Side-chain changes in a nanobody modelled against a Chloroflexota STAS/SEC14 domain-containing protein

The nanobody covered a mostly helical surface of its target, a STAS/SEC14 domain-containing protein from Chloroflexota. Two helical stretches presented hydrophobic side chains mixed with polar and charged ones, and the binder's CDR3 reached both, as well as neighbouring strand and loop residues. Every structure and binding effect described here was computed, not measured.

Target sequence: MKPITLTDNEYIVVEYLPDRKCIRHEIRKPIGGQVLRDALNSGTEALKKYGACKWISDDRKNGELSAEDREWGFNDWNRRTIEAGWKYWALVVPEAIIAAGSMIPTINMLYELGLRVMVFSTAEEAFAWLEKMQA

Starting nanobody sequence: QVQLQESGGGLVQAGGSLRLSCAASGSTVGSAPLGWYRQAPGKEREFVAAIRRNGATGYRDSVKGRFTISRDNAKNTVYLQMNSLKPEDTAVYYCAAALFAAGSMKTYWGQGTQVTVSS

Residues were numbered sequentially along each chain, without an antibody numbering scheme. Each mutant was made from the running best, initially the starting nanobody, and compared with it.

(1) R53W was called better in predicted binding. In the binder's CDR2, Arg53 had made no stable contact, whereas Trp53 lay against target Arg79 and Ile82. The broad indole ring probably suited the isoleucine and the aliphatic stem of the target arginine, and the change also removed a positive charge near that arginine. R53W was carried forward.

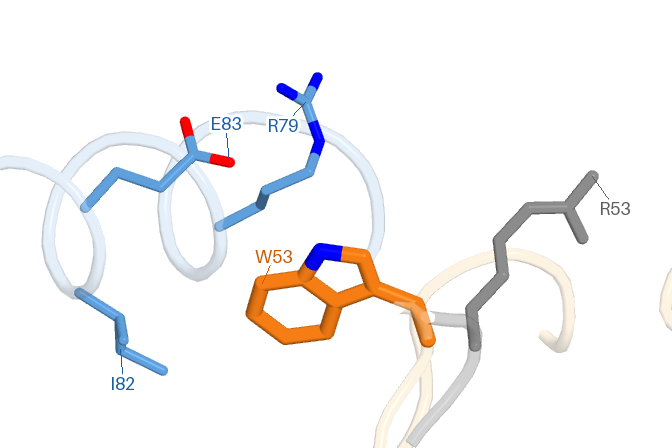
R53W beside target Arg79, Ile82 and Glu83, with the old side chain gray, the new one orange and target residues blue. Here and below, any dashes link polar atoms that lie close in one sampled model; only those that persist from model to model count as bonds in the text.

(2) With G58H, predicted binding deteriorated sharply relative to the running best. Gly58 of CDR2 had only grazed target Glu112 and Leu113, and the mutant could not be placed reliably on the target. There may have been too little room for a ring so close to the helix. Glycine was retained.

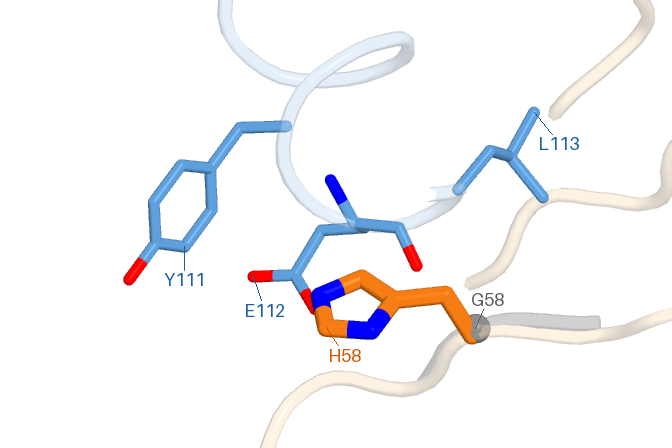
G58H overlaid on the earlier design's pose, with target Tyr111, Glu112 and Leu113.

(3) According to the prediction, S27H with G58K made the binder much worse at holding the target. Ser27 of CDR1 had hydrogen-bonded to target Glu71 and, through its backbone, to Asn75. No credible complex emerged, although Lys58 might have been expected to complement target Glu112. Crowding at position 58 would fit both this mutant and the preceding one, but the loss of the serine could also have mattered. Neither change was kept.

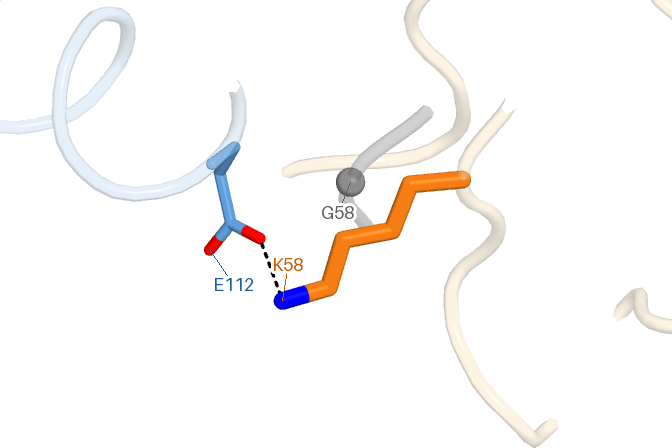
G58K beside target Glu112.

(4) F100P with S104N was called about equal in predicted binding. In CDR3, Pro100 kept the phenylalanine's contacts with target Asn78, Trp89 and Leu110, lost Trp86 and Leu115, and gained Phe74. The backbone hydrogen bond to Asn78 disappeared, consistent with proline's lack of an amide hydrogen. Where binder Ser104 had made only marginal contact, Asn104 hydrogen-bonded to the backbone of target Gly63 and Leu65. Gains at one position may have offset losses at the other, and the pair was not adopted.

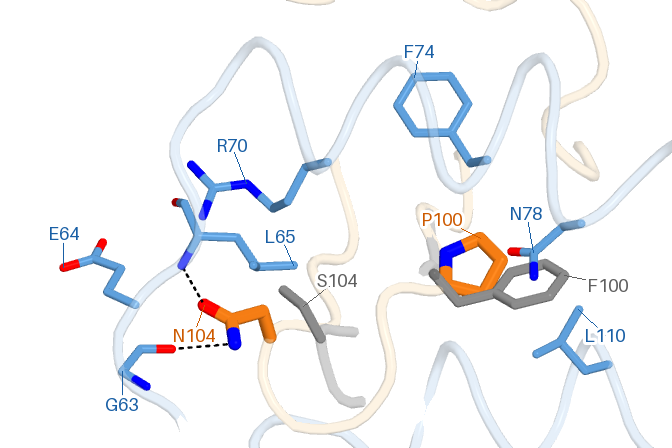
F100P and S104N among target Gly63, Glu64, Leu65, Arg70, Phe74, Asn78 and Leu110.

(5) With G35K, modelled binding fell far below that of the running best. Gly35 of CDR1 had sat just within reach of target Met109, which binder Tyr37, Phe47, Ala50 and Ala98 also contacted. The mutant had no dependable pose, plausibly because a long, charged side chain could not fit into this hydrophobic cluster. The change was dropped.

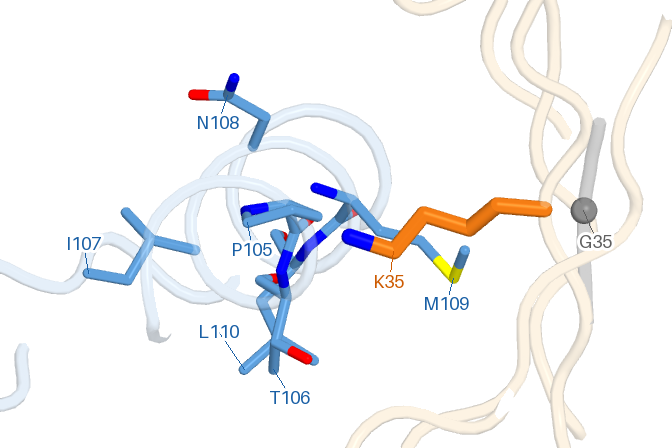
G35K overlaid on the earlier design's pose, with target Pro105 through Leu110.

(6) G30N with G35A was predicted to leave the binder much less able to hold the target. In CDR1, Asn30 remained as peripheral to target Asn75 as the glycine had been. Ala35 rested against target Met109, while binder Ala50 lost its contact with that residue. Even a methyl group may have disturbed the cluster, but these modest shifts did not clearly explain so large a decline, and neither change was tested alone. Both were discarded.

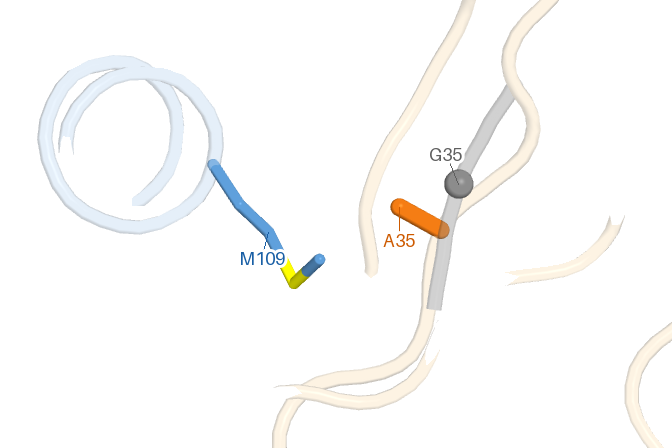
G35A beside target Met109.

(7) W53Y with A101N was called far worse in predicted binding. Tyr53, although aromatic, did not maintain the tryptophan's contacts with target Arg79 and Ile82. In CDR3, Ala101 had fitted against target Gly73 and Phe74, whereas the larger, polar Asn101 only brushed these and several nearby residues. Either loss of packing could have contributed, and the running best was unchanged.

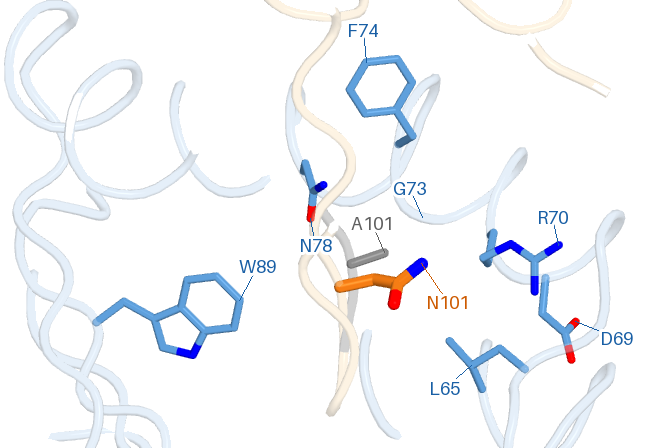
A101N among target Leu65, Asp69, Arg70, Gly73, Phe74, Asn78 and Trp89.

(8) With R52T, predicted binding persisted essentially unchanged. Arg52 of CDR2 had both leaned on target Leu113 and hydrogen-bonded to its backbone. Thr52 preserved the packing without the bond, which suggested that the bond contributed little. The change was not carried forward.

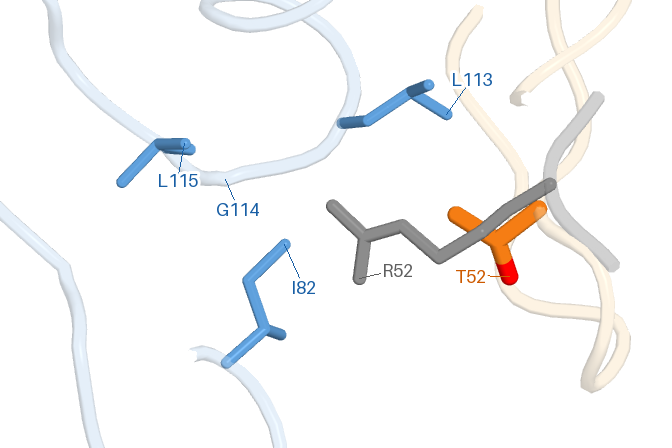
R52T with target Ile82, Leu113, Gly114 and Leu115.

(9) According to the prediction, R52K made the binder no better or worse at holding the target. Lys52 kept the positive charge and, like threonine, touched target Leu113 without bonding to its backbone. Taken together, the two mutants implied that neither charge nor length was critical here. Arg52 stayed.

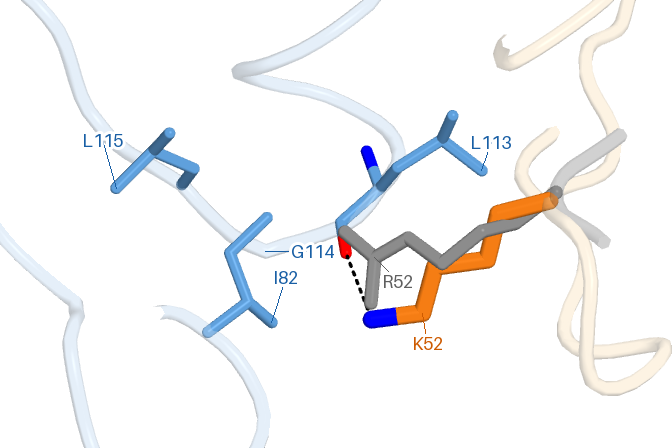
R52K with target Ile82, Leu113, Gly114 and Leu115.

(10) G35F with F100I was called much worse in modelled binding, and no reliable complex was obtained. Binder Phe100 had occupied a hydrophobic patch formed by target Trp86, Trp89, Leu110 and Leu115, which isoleucine might fill less well. A phenyl ring at position 35 may also have collided with target Met109, in keeping with the other mutants that replaced Gly35. The two effects could not be separated, and neither change was kept.

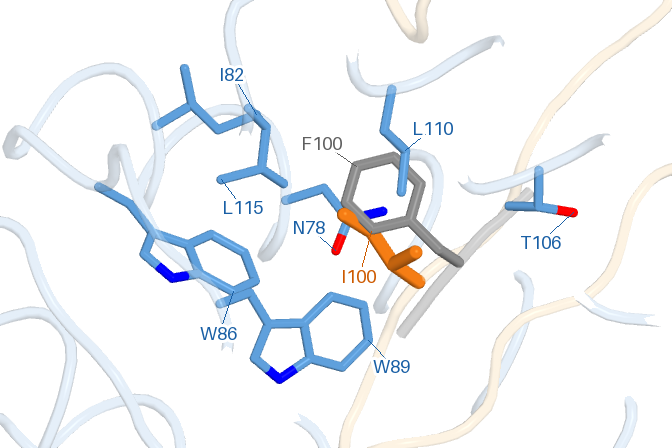
F100I among target Asn78, Ile82, Trp86, Trp89, Thr106, Leu110 and Leu115.

(11) With T107Y, predicted binding deteriorated greatly. Thr107 of CDR3 had nestled against target Pro105 and hydrogen-bonded to target Thr106, and the mutant's position on the target was uncertain. Tyrosine carries its hydroxyl much farther from the backbone, so it probably could neither reproduce that bond nor fit the same space. Threonine was retained.

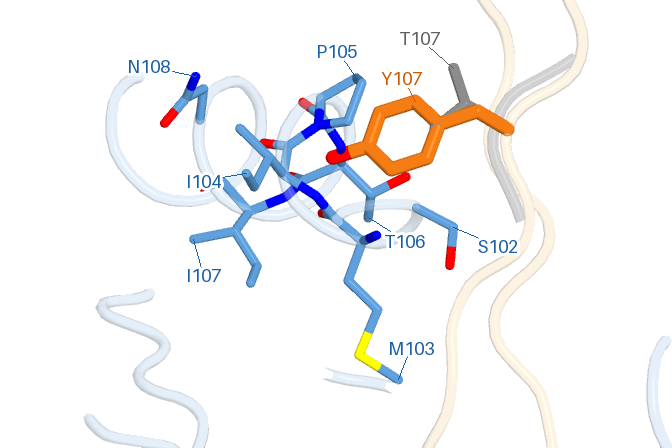
T107Y overlaid on the earlier design's pose, with target Ser102 through Asn108.

(12) T28G was predicted to make the binder better at holding the target. Thr28 of CDR1 had contacted target Glu71 and Phe74, whereas Gly28 formed a backbone hydrogen bond to target Asn75, and neighbouring Ser27 took up packing against Glu71. Elsewhere, binder Ala101 exchanged target Gly73 for Arg70, and binder Arg52 lost its packing against target Leu113. Glycine's flexibility may have let the loop settle more favorably along the helix. T28G joined R53W in the running best.

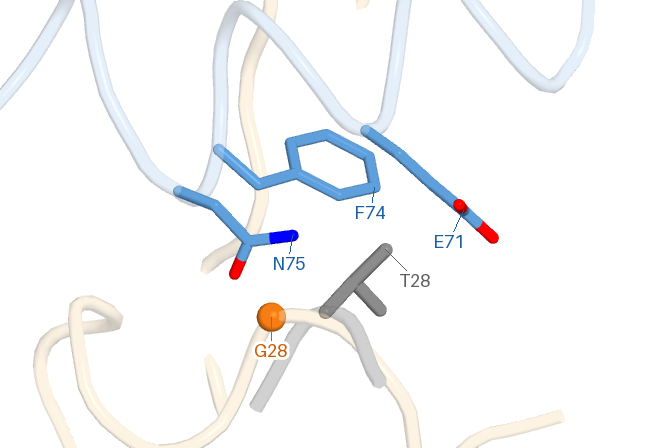
T28G with target Glu71, Phe74 and Asn75.

(13) A56I was called no different in predicted binding. Like the alanine before it, Ile56 of CDR2 scarcely reached target Leu113, so the added hydrophobic bulk apparently found little to cover. Small shifts in CDR3, including a new contact between binder Phe100 and target Ile82, brought no net benefit. Ala56 was kept.

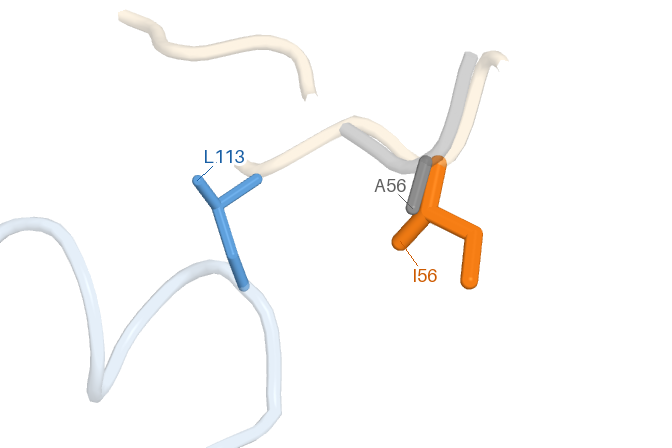
A56I beside target Leu113.

(14) With A50F, computed binding declined steeply relative to the running best. Ala50 of CDR2 had already been in contact with target Met109 and Leu113, and the mutant yielded no trustworthy pose. Although phenylalanine matched their hydrophobic character, it was probably too large for a space served by a methyl group. The change was discarded.

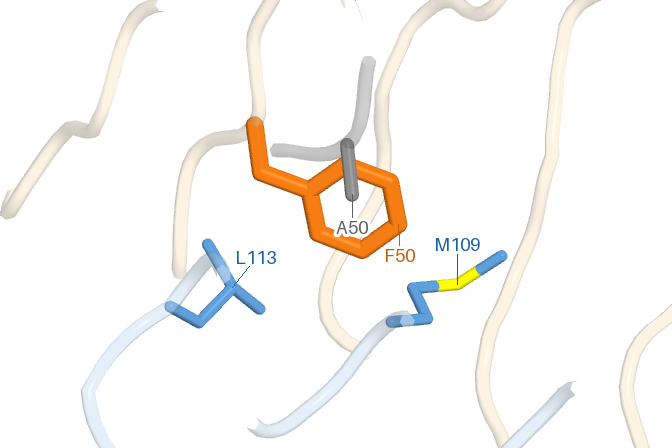
A50F beside target Met109 and Leu113.

(15) According to the prediction, M105L with K106Y strengthened the binder's hold on the target. In CDR3, Leu105 kept the methionine's contacts with target Trp89, Met103, Thr106 and Ile107. Binder Lys106 had made only glancing contact with target Thr106, whereas Tyr106 formed a backbone hydrogen bond to it and lay against target Arg70 and Phe74. Binder Ser31 also gained contact with target Arg79. Added aromatic packing and the removal of a positive charge near Arg70 were plausible reasons, although neither change was tested alone. Both were carried forward.

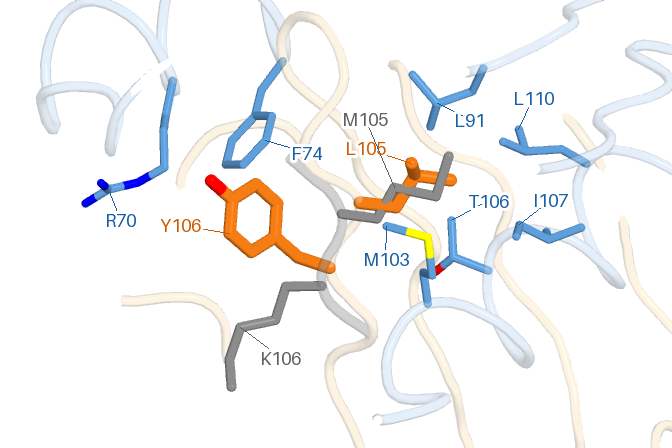
M105L and K106Y among target Arg70, Phe74, Leu91, Met103, Thr106, Ile107 and Leu110.

The best design overall combined T28G, R53W, M105L and K106Y. Its predicted binding was far better than that of the starting nanobody, and its interface was modelled with confidence.

Final nanobody sequence: QVQLQESGGGLVQAGGSLRLSCAASGSGVGSAPLGWYRQAPGKEREFVAAIRWNGATGYRDSVKGRFTISRDNAKNTVYLQMNSLKPEDTAVYYCAAALFAAGSLYTYWGQGTQVTVSS

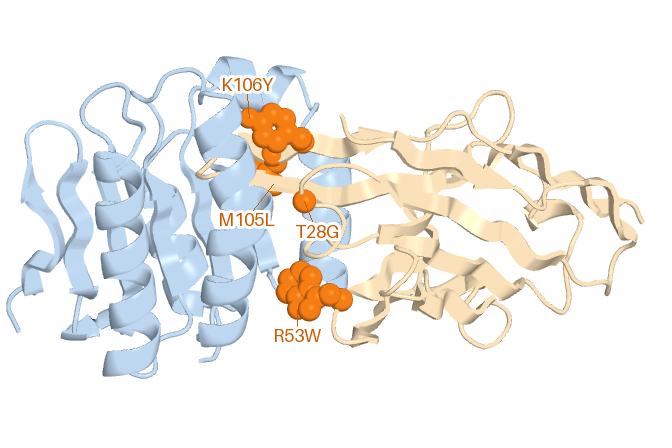
The whole final complex, with the target pale blue, the binder pale orange and side chains that differ from the start as orange spheres.

The predictions favored a largely hydrophobic CDR3 at the centre of the interface. Binder Phe100 and Leu105 met target Trp89 and its nonpolar neighbours, while binder Leu99, Ala101 and Tyr106 gathered around target Phe74. Binder Thr107 supplied a short hydrogen-bonding side chain for target Thr106, and framework Tyr37, Phe47 and Trp109 covered the stretch around target Pro105 and Met109. Outside this core, the predictions favored tryptophan at binder position 53, against target Arg79 and Ile82, and glycine at 28, with its backbone bonded to target Asn75. Binder positions 52 and 56 tolerated the changes tried, as did position 100 when proline came with Asn104.

The main thing to avoid was added bulk where the binder already lay close to the target helix running from Pro105 to Leu113. There, the predictions favored keeping binder Gly35, Ala50, Gly58 and Thr107, and reserving new aromatic side chains for positions such as 53 and 106, from which they could reach additional target surface.